Biochemist: Our target is a complement regulator-acquiring protein from Borreliella garinii, and the design is an 86-residue minibinder.

Target sequence: MQFHLDNHLESINTKLDTLSQKESEELLTAVETDMQLKQRFTKTLKATIEDYNNDVGNIKTDEEKLANHMDENYKDSSAL

Starting binder: SEEARRYYREILRLPAEFSALVDEFARLAAKVFGLIDEYRRRGGEDEEIARRIEEGMAELDRIAERIDSVWDETEEAKRRRERALQ

Co-folded model of the target and the binder:
């Protein structure tokens, strides 16, 4: 909340304004490429961990469903 | 000048915020992988580890939503720049 720090940021922005149009376009392209790669890595990593969690979780969930089914068979006349 | 200043704010702020979120996501994902691996090694019966995995997966989802939000903001800023040039 100090306006003095904003003056330093404004000076930096003024220096960046001196970039040529070609230099600016190259920087923007590099930034966009970097973000695209990071988004791909994030999506791939998320899918991978979800798959791994599902594989391990499905074994546990299947065991729980079986145990619940066995317990309900004591009460559930429709299974008979 | 105003266009250049807006342009540099988009280049400096949004990509930096995006990178920080991706780093946070990767660190948490590594932790959750370790928990899943430990859960498997213990025979898939440790309910405390299972709870920590679910908490971690939910947090990964929240971070991914923030990443998507920053991506959408970046795409919108790109469209504004393109319109201002043409």
């Amino acid at each position: 909340m100090q306006f003095h720090l904003d003056n330093h940021l404004e000076s930096i922005n003024t220096k960046l304004d001196t970039l040529s149009q070609k230099e600016s376009e190259e920087l923007l392209t590099a930034v966009e490429t970097d973000m695209q790669l990071k988004q791909r890595f994030t999506k791939t990593l998320k899918a991978t961990i979800e798959d791994y969690n599902n594989d391990v979780g499905n074994i546990k969930t299947d065991e729980e469903k079986l145990a619940n089914h066995m317990d309900e068979n004591y009460k559930d006349s429709s299974a008979l | 000048s105003e266009e250049a200043r807006r342009y540099y704010r988009e280049i400096l702020r949004l990509p930096a915020e995006f990178s920080a979120l991706v780093d946070e996501f990767a660190r948490l994902a590594a932790k959750v992988f370790g928990l899943i691996d430990e859960y498997r090694r213990r025979g898939g019966e440790d309910e405390e580890i299972a709870r920590r995995i679910e908490e971690g997966m939910a947090e990964l989802d929240r971070i991914a939503e923030r990443i998507d939000s920053v991506w959408d903001e970046t795409e919108e800023a790109k469209r504004r720049r393109e319109r201002a040039l043409q």

What does the site look like?

Structural biologist: It is a long, mostly helical surface mixing hydrophobic and charged side chains, with the binder's two helices lying along it. All the structures and binding effects we discuss are computed, not measured.

Biochemist: The first step is Y8I. What happens?

Structural biologist: Binder Y8, in the first helix, only grazes target L16 and S24. The mutation is predicted to be neutral. Isoleucine rests against target S24 and L28, but that closer fit brings no clear gain. The parent sequence, meaning the best design so far, changes only when a step improves on it, so Y8 stays.

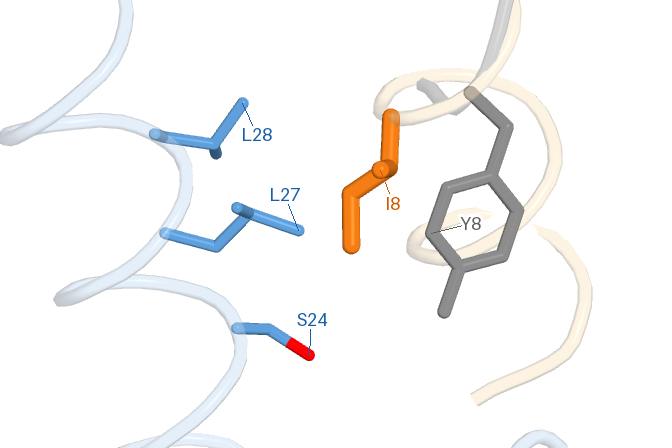
Y8I beside target S24, L27 and L28, with the old binder overlaid on the new pose; the old side chain is gray, the new one orange and target residues blue. Each close-up shows one of several predicted models, with close polar atoms joined by dashes; a bond that most other predictions lack is treated as absent in the text.

Biochemist: What about F33I?

Structural biologist: Binder F33, further along that helix, lies against target L45, T48, I49 and Y52. The variant is predicted to bind far worse, and it has no reliable pose. Isoleucine branches right beside the backbone, so it may be poorly shaped to reach into this largely hydrophobic patch.

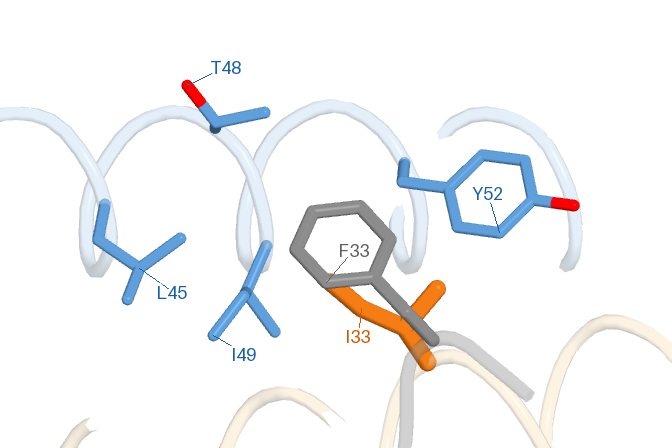
F33I with target L45, T48, I49 and Y52.

Biochemist: And L60I, in the second helix?

Structural biologist: Binder L60 touches target I49. This swap is predicted to be harmless, though no improvement. Isoleucine keeps I49 and adds target K46, while binder V32 and I36 lose touch with I49 and salt bridges appear elsewhere. The gains and losses may cancel.

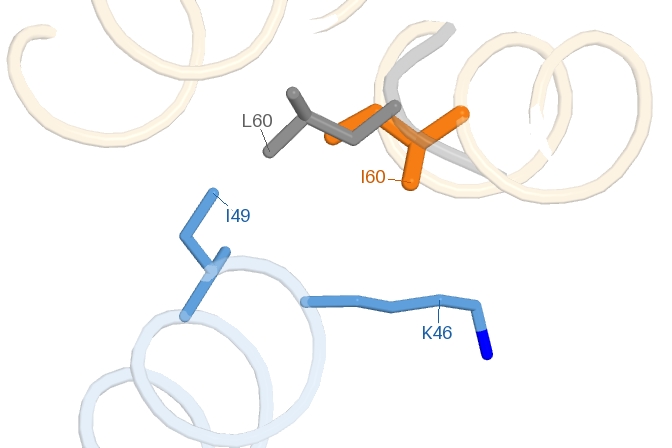
L60I with target K46 and I49.

Biochemist: How does R40Y fare?

Structural biologist: Binder R40, near the end of the first helix, leans on target V56. Tyrosine is disfavored by the calculation. The binder's placement is too uncertain to read contacts, but a rigid ring may suit this spot less than a flexible, charged chain.

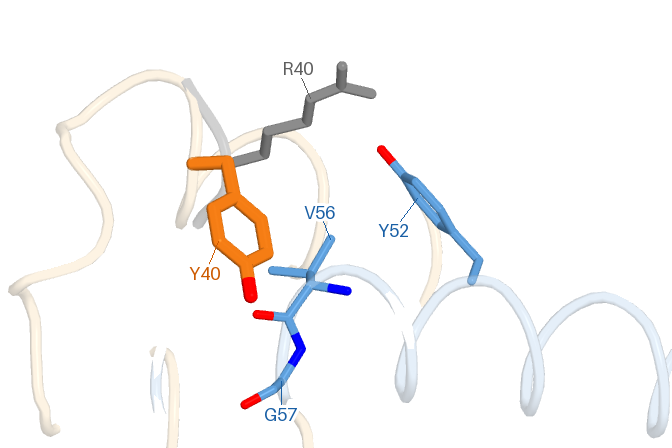
R40Y overlaid on the earlier pose, with target Y52, V56 and G57.

Biochemist: What does F25Y/R40F/W71Q do?

Structural biologist: Binder F25 sits against target T42, L45 and K46, binder R40 against target V56, and binder W71 against target M35, Q36 and Q39. The combination is predicted to be very damaging, and no dependable pose emerges. Losing tryptophan's broad surface could matter, but this step cannot separate the mutations.

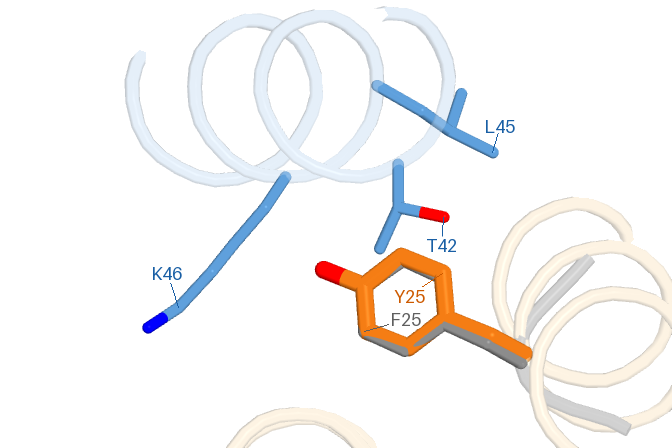
F25Y overlaid on the earlier pose, with target T42, L45 and K46.

Biochemist: Next is L12I.

Structural biologist: Binder L12, in the first helix, contacts target L16. Isoleucine is predicted to be tolerated, without benefit. It only brushes the target's own I12, while binder A4 and R5 pick up contacts with target D6, L9 and N13, perhaps compensating. The parent sequence is still the starting one.

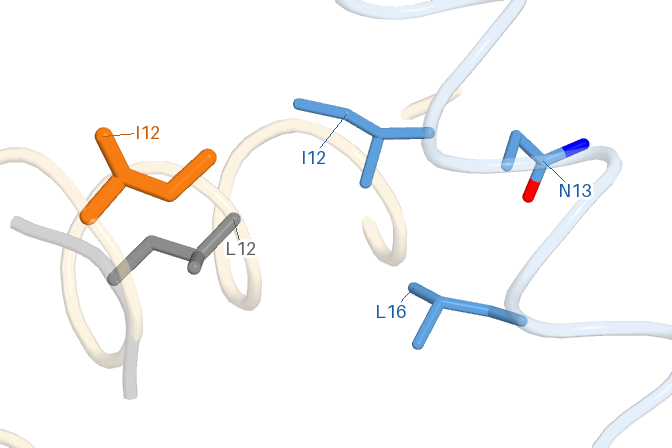
Binder L12I with target I12, N13 and L16.

Biochemist: What about S19D?

Structural biologist: Binder S19, midway along the first helix, hydrogen-bonds to target K38. The mutation is predicted to be helpful and enters the parent sequence. Aspartate forms a salt bridge with K38, which probably outweighs having target D34, another negative charge, nearby. Packing also shifts elsewhere, with binder V22 and I67 now meeting target T42.

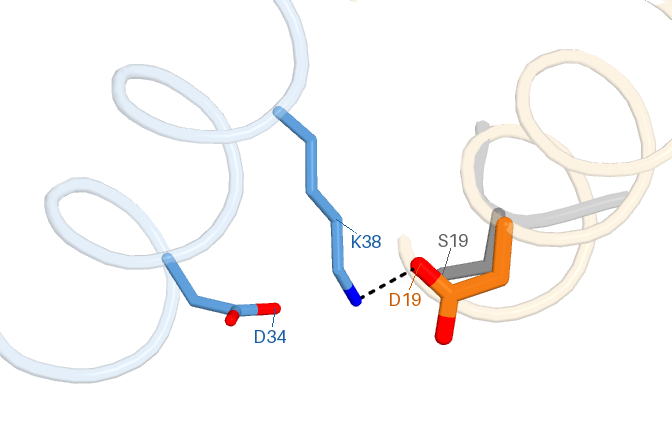
S19D with target D34 and K38, the old binder overlaid on the new pose.

Biochemist: And Y8L?

Structural biologist: In the current parent sequence, Y8 rests on target S24 and L28. With leucine the design is predicted to bind better, so Y8L is carried forward. Leucine retains just L28, so the contacts don't explain the gain. It generally suits a helix better than tyrosine or isoleucine, which may contribute, although Y8I belongs to a slightly different background.

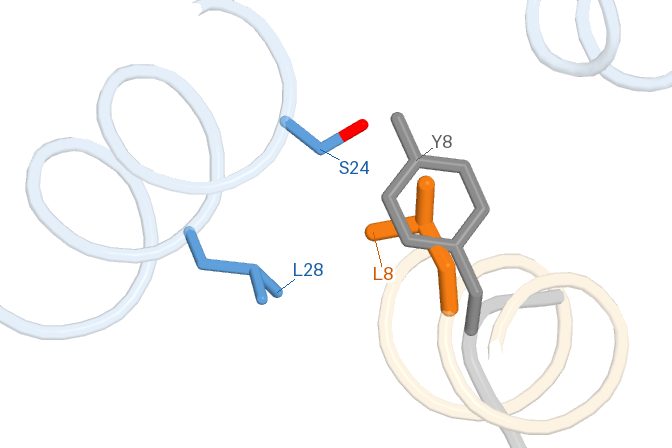
Y8L with target S24 and L28, the old binder overlaid on the new pose.

Biochemist: What happens with I67K?

Structural biologist: Binder I67, in the second helix, lies against target T42. Lysine is predicted to be harmful and is dropped. It keeps that contact and hydrogen-bonds to target Q39 and T42, but binder W71 and K78 lose their packing against target E32. The new bonds may not repay the cost of drawing a charge partly out of water.

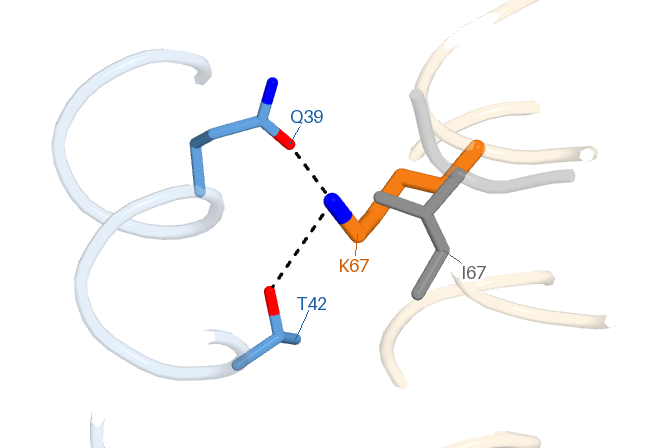
I67K with target Q39 and T42.

Biochemist: How about F18R/A29W/K78Y?

Structural biologist: Binder F18 touches target M35 and Q39, binder A29 touches target L45, and binder K78 makes a salt bridge with target E32. This set is strongly disfavored by the calculation, leaving no trustworthy pose. Lost hydrophobic contact, crowding by tryptophan and a broken charge pair are all plausible causes.

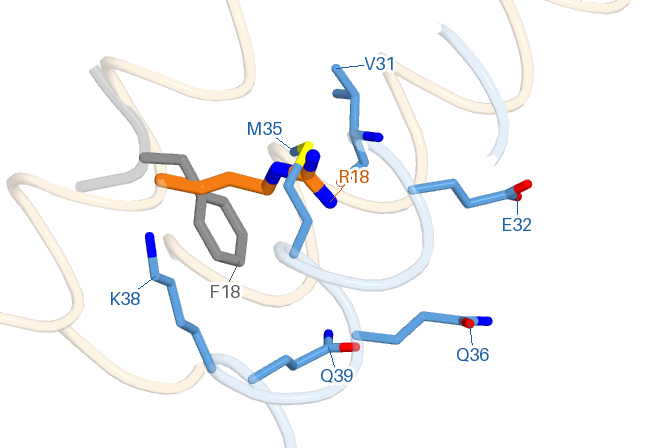
F18R overlaid on the earlier pose, with target V31, E32, M35, Q36, K38 and Q39.

Biochemist: What does F25Y do alone?

Structural biologist: Binder F25 still lies across target T42, L45 and K46. The effect is predicted to be neutral, so phenylalanine remains. Tyrosine stays against T42 and L45 and hydrogen-bonds to the T42 backbone. There seems to be room for the hydroxyl, which suggests that the trouble with F25Y/R40F/W71Q lies in the other mutations or in their combination.

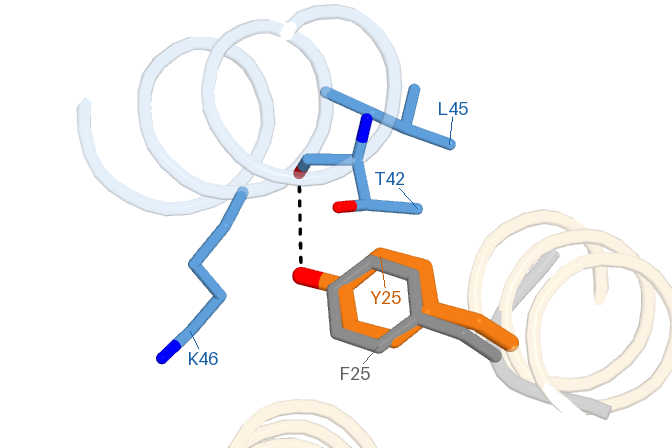
F25Y with target T42, L45 and K46.

Biochemist: And E47P?

Structural biologist: Binder E47 has no lasting contact with the target. Proline is predicted to be harmless, but offers no gain and isn't kept. It doesn't engage the target either, and it sits near the start of the second helix, where proline is usually easiest to accommodate.

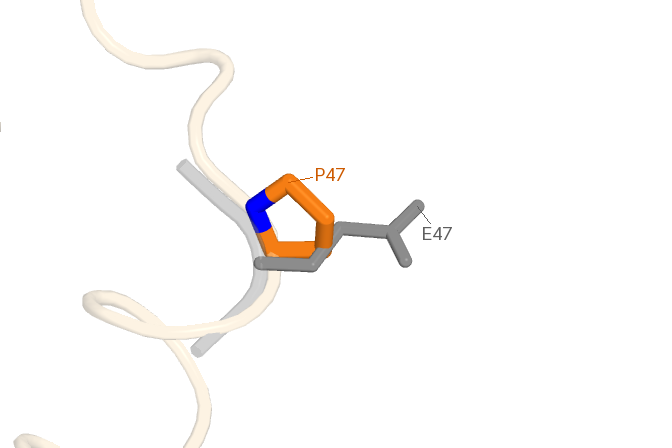
E47P, with no target residue close enough to be drawn.

Biochemist: Next is A29L/R40K/R81N.

Structural biologist: Binder A29 meets target L45, and binder R40 now just skims target V56 and I59. Binder R81, late in the second helix, pairs with target E25 and rests on target L28. Together the mutations are predicted to be highly deleterious. Leucine reaches target L45 and I49 and lysine touches V56, but asparagine loses hold of the target, and binder F25 and F33 come away from L45. The missing salt bridge or leucine displacing its neighbors could be responsible; neither is isolated.

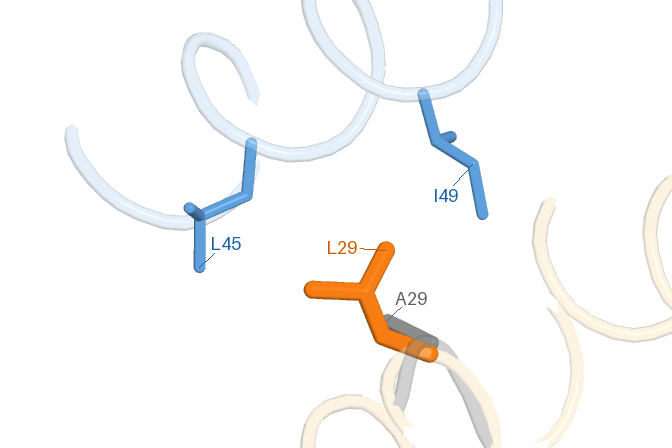
A29L with target L45 and I49, the old binder overlaid on the new pose.

Biochemist: What about M57V/A64D/K78N, all in the second helix?

Structural biologist: Binder M57 contacts target I49 and E50, binder A64 has no consistent partner here, and binder K78 pairs with target E32. The variant is predicted to bind about as well as the parent sequence, which stands. Aspartate forms salt bridges with target K43 and K46, while valine and asparagine make only glancing contact. A gain at one position may mask losses at the others.

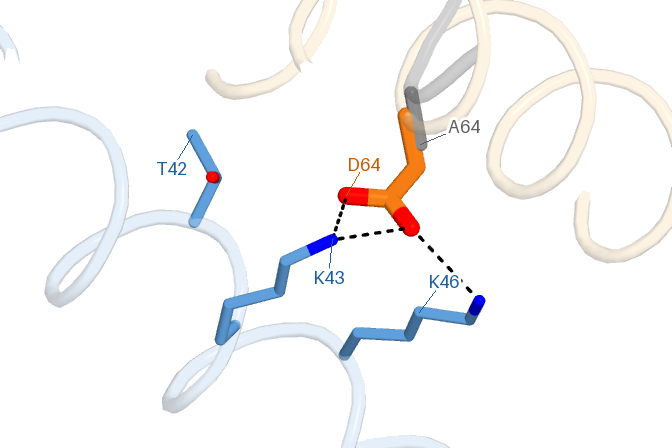
A64D with target T42, K43 and K46.

Biochemist: How does I36L fare?

Structural biologist: Binder I36, in the first helix, sits against target Y52 and N53. Leucine is predicted to be advantageous and joins the parent sequence. It has the same partners, but binder R40 now hydrogen-bonds to Y52. Moving the branch away from the backbone may let this end of the helix settle better.

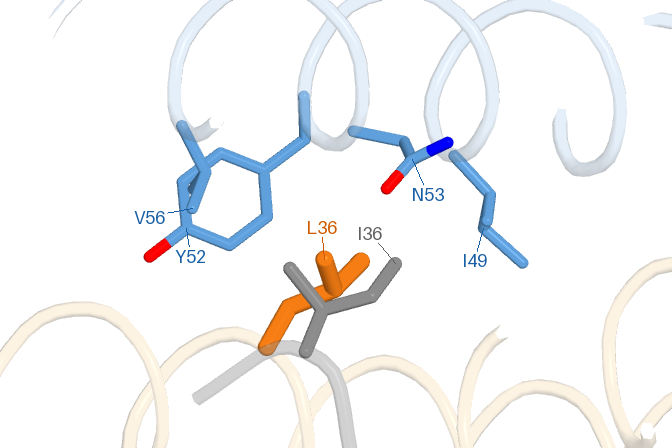
I36L with target I49, Y52, N53 and V56.

Biochemist: And L12V/P15A/F33L?

Structural biologist: Binder L12 touches target L16 and L27, binder P15 grazes target V31, and binder F33 covers target L45, T48, I49 and Y52. The combination is predicted to be beneficial and is retained. Valine keeps L16, alanine brushes V31 and target M35, and leucine keeps I49 and Y52. Binder V22 and A26 also gain contact with target F41. Removing proline may regularize the first helix, though no single mutation can take the credit. Binder position 33 apparently needs no ring in this setting, so shape is a likelier problem for F33I.

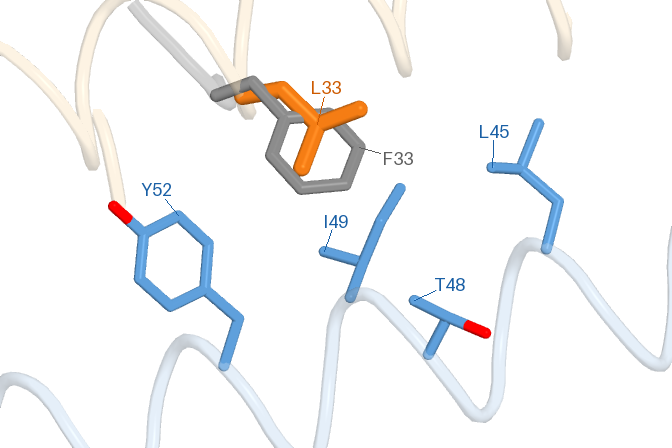
F33L with target L45, T48, I49 and Y52.

Biochemist: Which design comes out best overall?

Structural biologist: The one carrying Y8L/L12V/P15A/S19D/F33L/I36L, which is predicted to bind far better than the start, with a confidently modelled interface.

Final binder: SEEARRYLREIVRLAAEFDALVDEFARLAAKVLGLLDEYRRRGGEDEEIARRIEEGMAELDRIAERIDSVWDETEEAKRRRERALQ

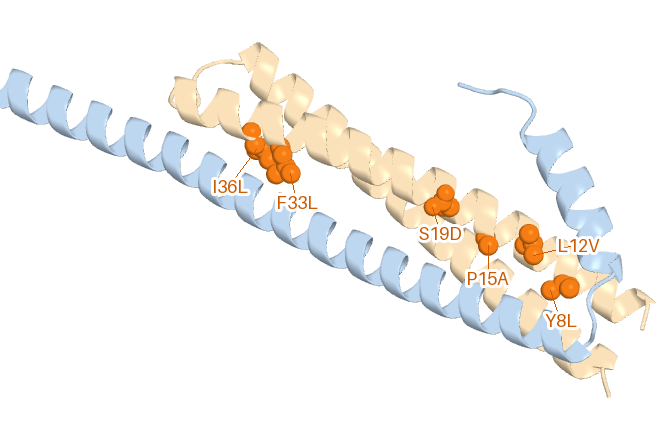
The whole final complex, with the target pale blue, the binder pale orange and side chains that differ from the start as orange spheres.

Biochemist: So what does this target want from a binder?

Structural biologist: The predictions favor a long hydrophobic stripe bordered by complementary charges. In the middle, binder F18 and W71 cover target M35 and Q39, while phenylalanine or tyrosine at binder position 25 covers target T42 and L45. Leucine is favored at binder position 8, against target L28, and at 36, against target Y52 and N53. Phenylalanine or leucine serves at binder position 33, over target I49 and Y52, with leucine seen only alongside binder V12 and A15.

Among the charges, binder D19 opposite target K38 has the clearest support. Binder D61, K78 and R81 pair with target K46, E32 and E25 respectively, though their separate contributions are unknown.

On the binder, the predictions argue against isoleucine at 33, tyrosine at 40 and lysine at 67. More tentatively, since the evidence comes from combined mutations, they favor keeping position 29 small, 18 and 71 large and hydrophobic, and 81 an arginine.